User: The target is bacterial shikimate kinase.

Target sequence: MSENIPCGVILIGMPGAGKSTIGRALASRCGKSFVDTDHLIEARERLSLQILLDTNGYEYLRAIEAEVLLEHDFSNKVVATGGSAVYSHDAMEHLQRFGPCLFIDIPLDSLIKRVQNFSERGIAGPIGQDFHAVYQERLPLYRRYADITVNGAGLNEAELLAAVQRALSETTFFGVSG

Starting minibinder: ERRRRERREEEFFRRFRALLDRHRRARRAYLEAHGDDAYRDPGYQRMLEIQQEELRAFAEAFRRQ

A model of the two together, with the target as the first chain:
Amino acid sequence: MSENIPCGVILIGMPGAGKSTIGRALASRCGKSFVDTDHLIEARERLSLQILLDTNGYEYLRAIEAEVLLEHDFSNKVVATGGSAVYSHDAMEHLQRFGPCLFIDIPLDSLIKRVQNFSERGIAGPIGQDFHAVYQERLPLYRRYADITVNGAGLNEAELLAAVQRALSETTFFGVSG
Amino acid sequence: ERRRRERREEEFFRRFRALLDRHRRARRAYLEAHGDDAYRDPGYQRMLEIQQEELRAFAEAFRRQ
């Protein structure tokens, strides 16, 4: 059996950090498949994350997220994780087998502006927990699991993509043409 | 030529994963010794910076082979 485990990358960060947008563009540029784990959850449950959250609560949603992550093979992929994946050590340990975890670190003030421009529905957390509290709760987890951190302060989408790609090319064999 | 490139990439990934595992253990040990809030410590931040520099050096050295 081949043990050729190609290097992928696992993107972590808050809602609004741009994981899916940046991840999709990165995957395209590097010839890798892109996976958004939120879509894996919705496909398995046949329901939107918002409906799952509203009907079953955030603890249920986090449990389902962990199950979906543990069941999936992320070899050679750019993976955009849900912002709450970091609550499950087992899920994160599984993801870590497939490549470095890259934290897209966006300052809270910038995240608030991005979220205000989009619906806050679908953010997994206790009912009534504000975005600031979610940020404070999750930041230590992102910093625990981050192998690579990219500071996204003041960067637009194209600049952020370039910064992520540069960080990966400098620290990994990622994206090097033969 | 394709097989040579595949073996080289496999060697890189094996060594890279070992380096990442060492870094991950070091971060875990730091937090266990200093508490979960220690991610705010200048020492923890310095460790992250050093670890990122080590990844850079590893990638550079591997490219020169």

Advisor: All structures and binding changes here are computed predictions, not experimental observations.

User: If the binder carried p.Leu31Ile and p.Gln45Asp, would its binding get stronger?

Advisor: Yes, it is predicted to get stronger. In the binder's first helix, Ile31 rests against target Arg144, as leucine does. In its second helix, Gln45 only grazes target Arg143, whereas the negatively charged Asp45 forms a salt bridge with it. Binder Tyr39 and Tyr44 also gain contacts with that arginine, while binder Ala59 leaves target Thr172. This trial cannot apportion credit between the swaps. Both enter the reference, the best design so far.

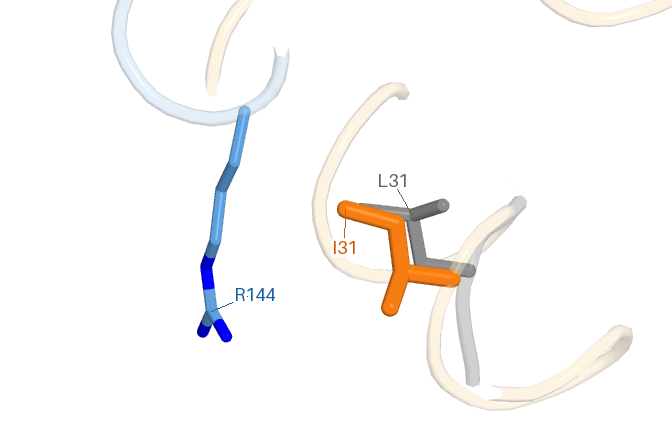
The p.Leu31Ile swap beside target Arg144, with the old side chain gray, the new one orange and the target blue. Dashes in these pictures mark polar contacts in a single prediction; the description keeps to bonds found in a majority of the models.

User: Do p.Phe13Ile and p.Tyr44Gln push affinity up or down?

Advisor: Neither direction, the predictions suggest, so the reference stays. Binder Phe13, in the first helix, lies against target Ile5 and Cys7, but the smaller isoleucine scarcely reaches Ile5. In the second helix, Gln44 loses tyrosine's packing and hydrogen bond with target Arg143. Binder Tyr39 also loses contacts, though binder Leu48 now meets Arg143. The contacts do not explain why these losses cost so little.

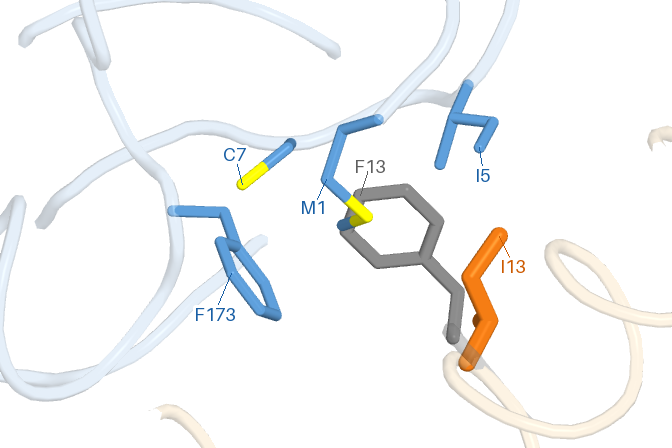
The p.Phe13Ile swap with target Ile5, Cys7 and Phe173.

User: Does p.Glu10Arg leave binding intact?

Advisor: Yes, predicted binding is essentially untouched. Glu10, in the binder's first helix, touches and hydrogen-bonds to target Asn4, while arginine only brushes target Glu3 and Asn4. That bond seems dispensable, and the swap is not kept.

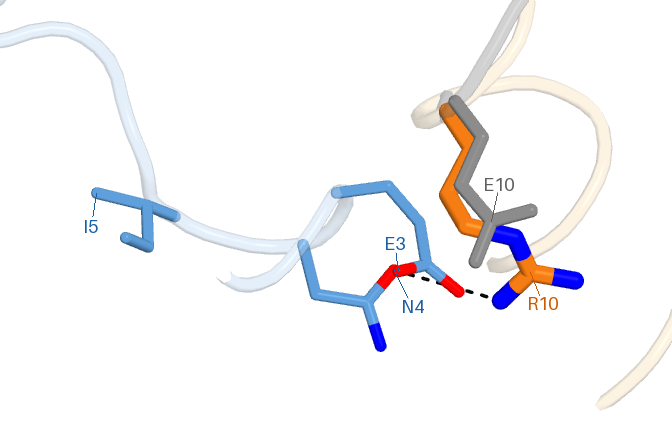
The p.Glu10Arg swap near target Glu3, Asn4 and Ile5.

User: How do p.Arg27Leu and p.Tyr39Trp change affinity?

Advisor: They are predicted to lower it, and neither is kept. Arg27, in the binder's first helix, forms a salt bridge with target Asp147 and hydrogen-bonds to the backbone of target Arg144 and Ala146. Leucine's side chain can do neither. In the binder's loop, Trp39 preserves tyrosine's packing against target Leu139, Pro140 and Arg143 but loses the backbone hydrogen bond to Arg143. Either swap could contribute.

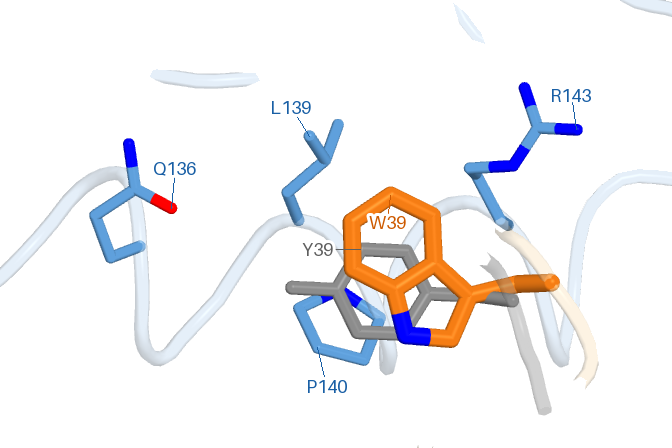
The p.Tyr39Trp swap with target Leu139, Pro140 and Arg143.

User: Suppose p.Arg27Glu were introduced alone. What would happen to binding?

Advisor: It is predicted to weaken greatly, so the reference stands. The variant cannot be placed reliably on the target, leaving its contacts unknown. Glutamate cannot donate arginine's hydrogen bonds to the target backbone, and its negative charge plausibly repels target Asp147.

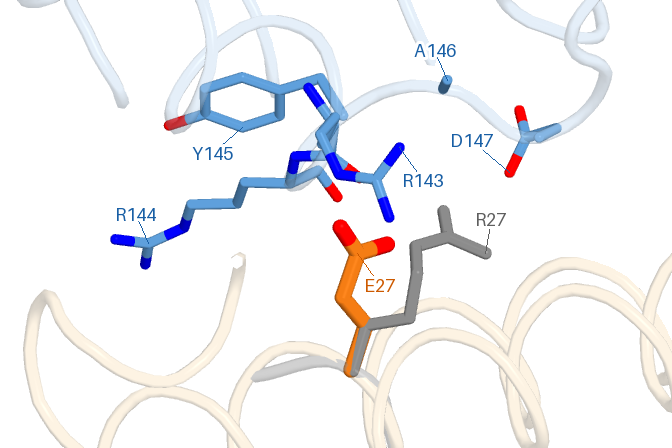
The p.Arg27Glu variant laid onto the reference pose, near target Arg144, Ala146 and Asp147.

User: After p.Tyr39Thr, does binding go down?

Advisor: No, predicted binding goes up instead, and this swap joins the reference. Binder Thr39 gives up tyrosine's contact with target Leu139 but still sits against Pro140 and Arg143, keeping the backbone hydrogen bond to the latter. Neighbouring binder Arg40 gains a hydrogen bond to the backbone of target Gln136. The smaller side chain may let the loop settle more favorably.

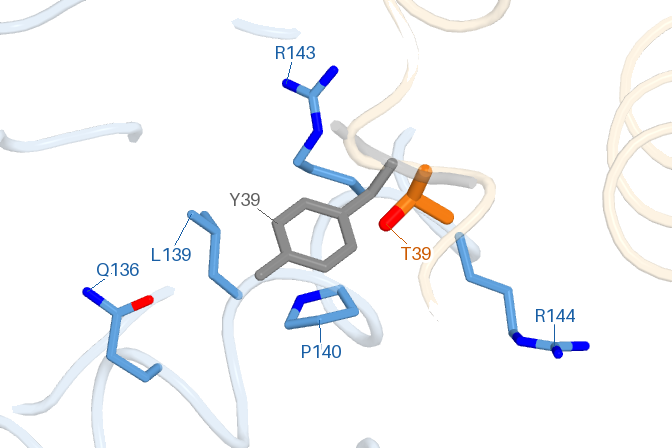
The p.Tyr39Thr swap with target Gln136, Pro140 and Arg143.

User: If the binder carried p.Gln52Glu and p.Arg63Lys, would it bind more strongly?

Advisor: No, computed binding stays about the same, and neither is adopted. Both sit in the binder's second helix. Glu52 keeps glutamine's hydrogen bond to the backbone of target Thr149 but loses contact with Ile148. Lys63, like arginine, donates a hydrogen bond to the backbone of target Ser169. The salt bridge between binder Arg56 and target Glu170 disappears without evident cost.

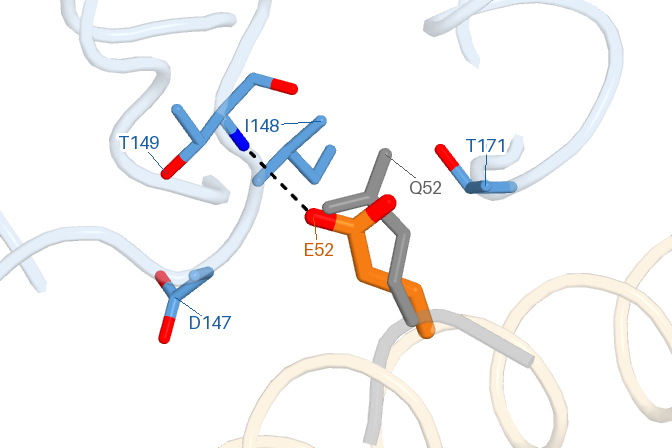
The p.Gln52Glu swap beside target Ile148 and Thr149.

User: Do p.Glu1His and p.Leu55Ile move affinity up or down?

Advisor: Neither way, as modelled, so the reference is unchanged. The binder's first residue makes no lasting target contact in either form. In its second helix, Ile55 meets target Thr171 just as leucine does, consistent with their similar size and nonpolar character.

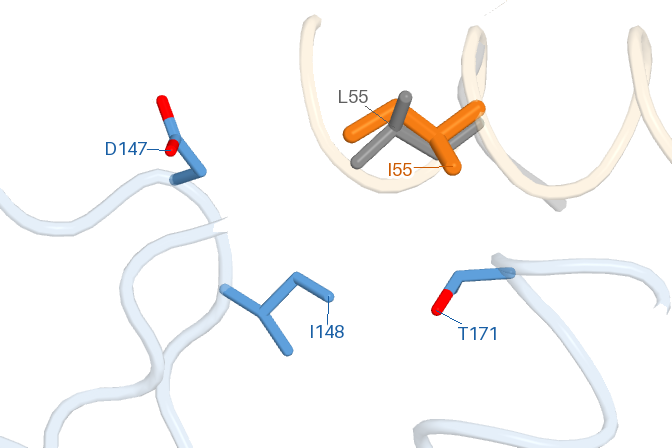
The p.Leu55Ile swap near target Ile148 and Thr171.

User: Does p.Glu10Arg leave binding intact now that the reference carries Thr39?

Advisor: Yes, it is predicted to be essentially untouched, and the swap is again left out. Here binder Glu10 has no stable partner, and arginine merely skims target Glu3. Binder Phe58 gains contact with target Phe173, with no apparent benefit.

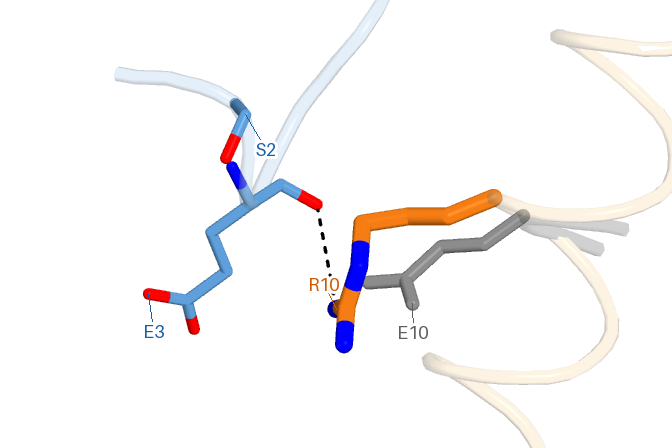
The p.Glu10Arg swap near target Ser2 and Glu3.

User: How does p.Glu9Gln change affinity?

Advisor: It is expected to leave it unchanged, and the reference holds. Glu9, in the binder's first helix, leans on target Phe173, whereas glutamine finds no consistent contact. That interaction probably contributes little.

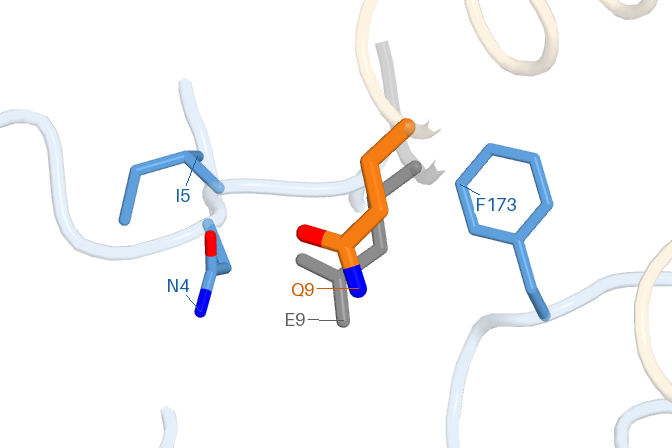
The p.Glu9Gln swap with target Asn4, Ile5 and Phe173.

User: Suppose p.Arg40Met were introduced. What would happen?

Advisor: The prediction is little change at all, so the binder keeps Arg40. This loop arginine hydrogen-bonds to target Gln136 and touches Pro140. Methionine instead lies along target Leu139, Pro140 and Arg143, while binder Thr39 gains a hydrogen bond to the Pro140 backbone. The new contacts may offset the lost polar ones.

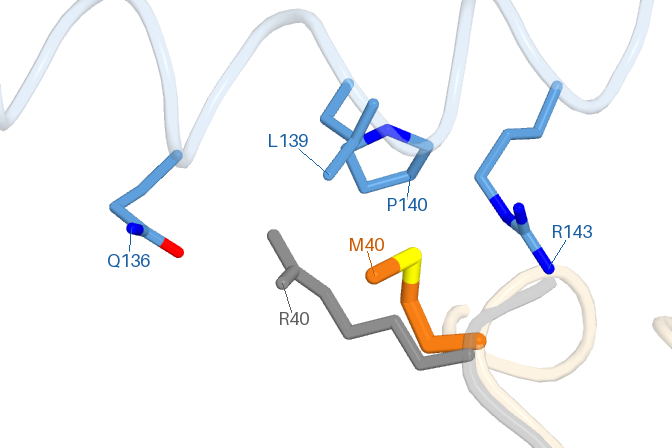
The p.Arg40Met swap with target Gln136, Leu139, Pro140 and Arg143.

User: After p.Asp45Gln and p.Leu55Ile, does binding go down?

Advisor: No, it stays level in the predictions, and the reference remains. Restoring binder Gln45 reduces the salt bridge with target Arg143 to a glancing contact, while binder Ile55 still meets target Thr171. Target Phe173 trades binder Phe13 for binder Arg63. The salt bridge thus looks unnecessary here, which cautions against crediting it for the first trial's gain.

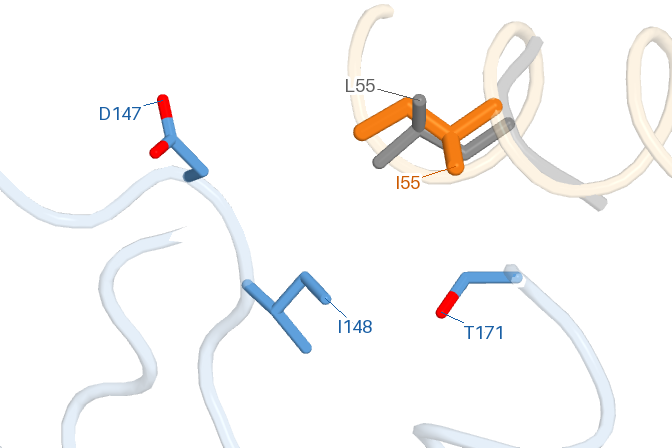
The p.Leu55Ile swap with target Asp147, Ile148 and Thr171.

User: If the binder carried p.Glu9Met and p.Ile31Glu, would binding get stronger?

Advisor: No, modelled binding stays about the same, and neither is carried forward. Binder Met9 retains the contact with target Phe173. Binder Glu31 stays against target Arg144 and adds a salt bridge, while binder Thr39 loses target Pro140. Surface charge pairs often yield little because water already stabilizes both partners, which may apply here.

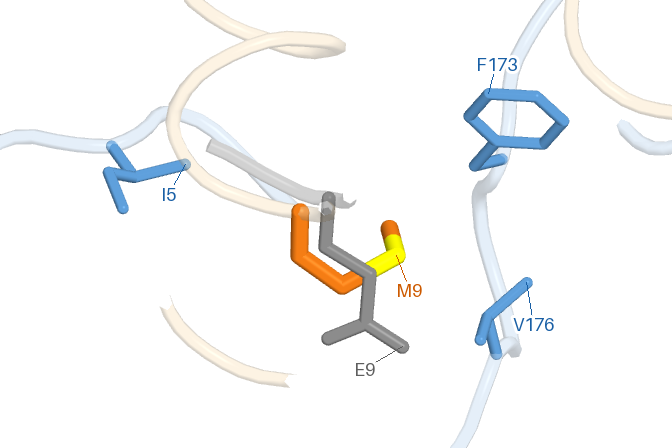
The p.Glu9Met swap near target Ile5, Phe173 and Val176.

User: Do p.Arg24Gln and p.Ala59Leu push affinity up or down?

Advisor: Down, by a large predicted margin, so both are dropped. Arg24, in the binder's first helix, hydrogen-bonds to the backbone of target Gln96 and Gly99 and forms a salt bridge with Asp147. The shorter, neutral glutamine only touches Gln96 and hydrogen-bonds to Asp147. In the second helix, Ala59 fits against target Thr171, whereas leucine just grazes target Leu168 and Ser169. The binder shifts, and its Phe16, Thr39 and Leu55 lose contacts, although some new ones form. Lost anchoring, added bulk or both could be responsible.

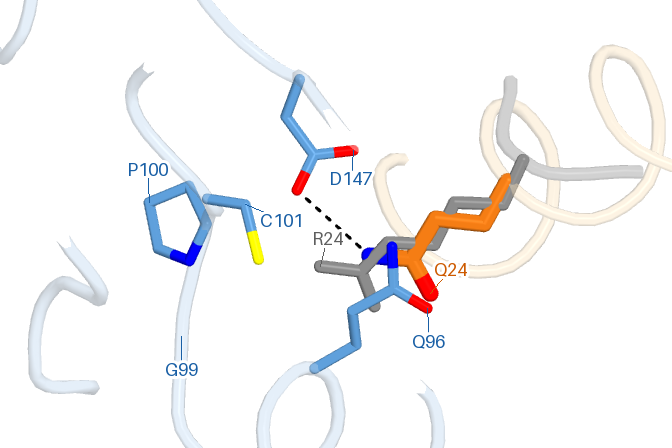
The p.Arg24Gln swap with target Gln96, Gly99 and Asp147.

User: Do p.Phe16Asp and p.Arg56Tyr leave binding intact?

Advisor: No, they impair predicted binding and are not kept. Phe16, in the binder's first helix, covers target Pro100 and Thr172, while the small, charged aspartate hardly reaches target residues 171 to 173. In the second helix, Tyr56 touches target Glu170 without arginine's salt bridge. Binder Thr39 also loses target Pro140. Since that bridge vanishes harmlessly in an earlier trial, losing Phe16 is the likelier cause, though no variant isolates it.

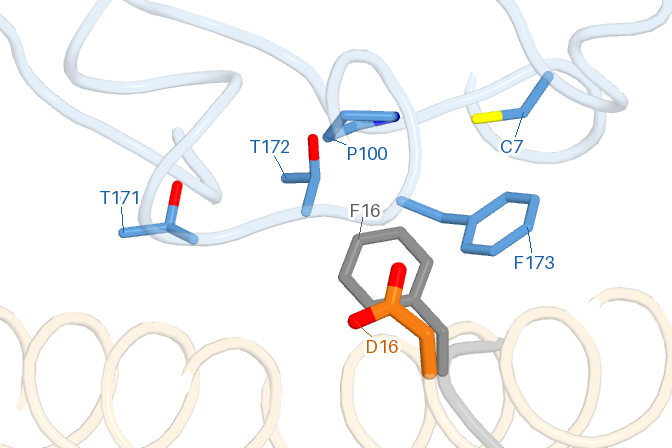
The p.Phe16Asp swap with target Pro100, Thr171, Thr172 and Phe173.

User: How do p.Gln52Glu and p.Phe62Val change affinity?

Advisor: They leave computed affinity about unchanged, so the reference stays. Binder Glu52 again keeps its bond to target Thr149 and loses Ile148, and binder Arg56 again loses its salt bridge. Late in the second helix, Val62 still reaches target Phe173. Binder Phe58 now meets that ring too, perhaps compensating for valine's smaller size.

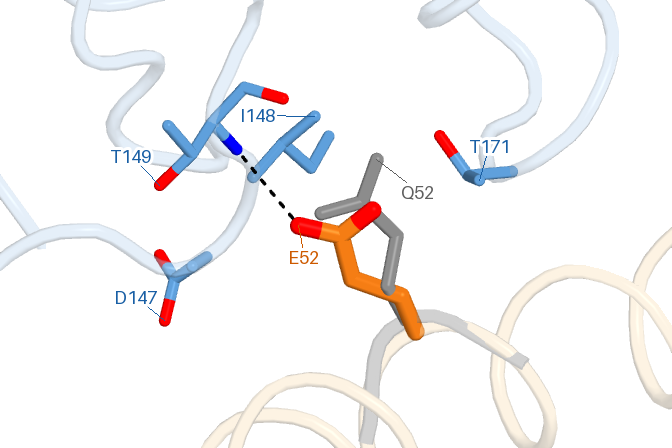
The p.Gln52Glu swap with target Ile148, Thr149 and Thr171.

User: Which design is best overall?

Advisor: The reference with p.Leu31Ile, p.Tyr39Thr and p.Gln45Asp, which is predicted to bind better than the starting design.

Its sequence: ERRRRERREEEFFRRFRALLDRHRRARRAYIEAHGDDATRDPGYDRMLEIQQEELRAFAEAFRRQ

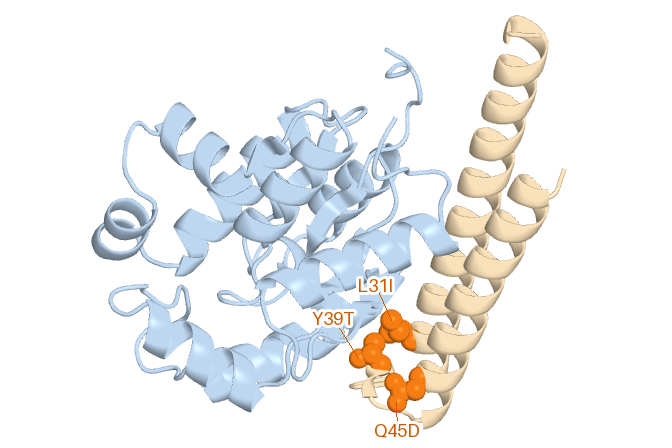
The final complex, with the target pale blue, the binder pale orange and the changed side chains as orange spheres.

User: What does this target want from a binder?

Advisor: The predictions favor arginines at binder positions 24 and 27, pairing with target Asp147 and bonding to the target backbone, plus a large nonpolar residue at 16 against target Pro100 and Thr172. The evidence is most direct for 27, since 24 and 16 change only alongside other swaps. At binder position 39, they favor compact threonine over tyrosine, with the backbone bond to target Arg143 preserved.

Binder positions 9, 10, 13, 40, 44, 52, 55, 62 and 63 tolerate the swaps tried, and salt bridges from 31 or 45 bring no clear benefit of their own. The predictions argue against an acid at 27 and, less certainly, against leucine there, aspartate at 16, glutamine at 24, tryptophan at 39 and extra bulk at 59.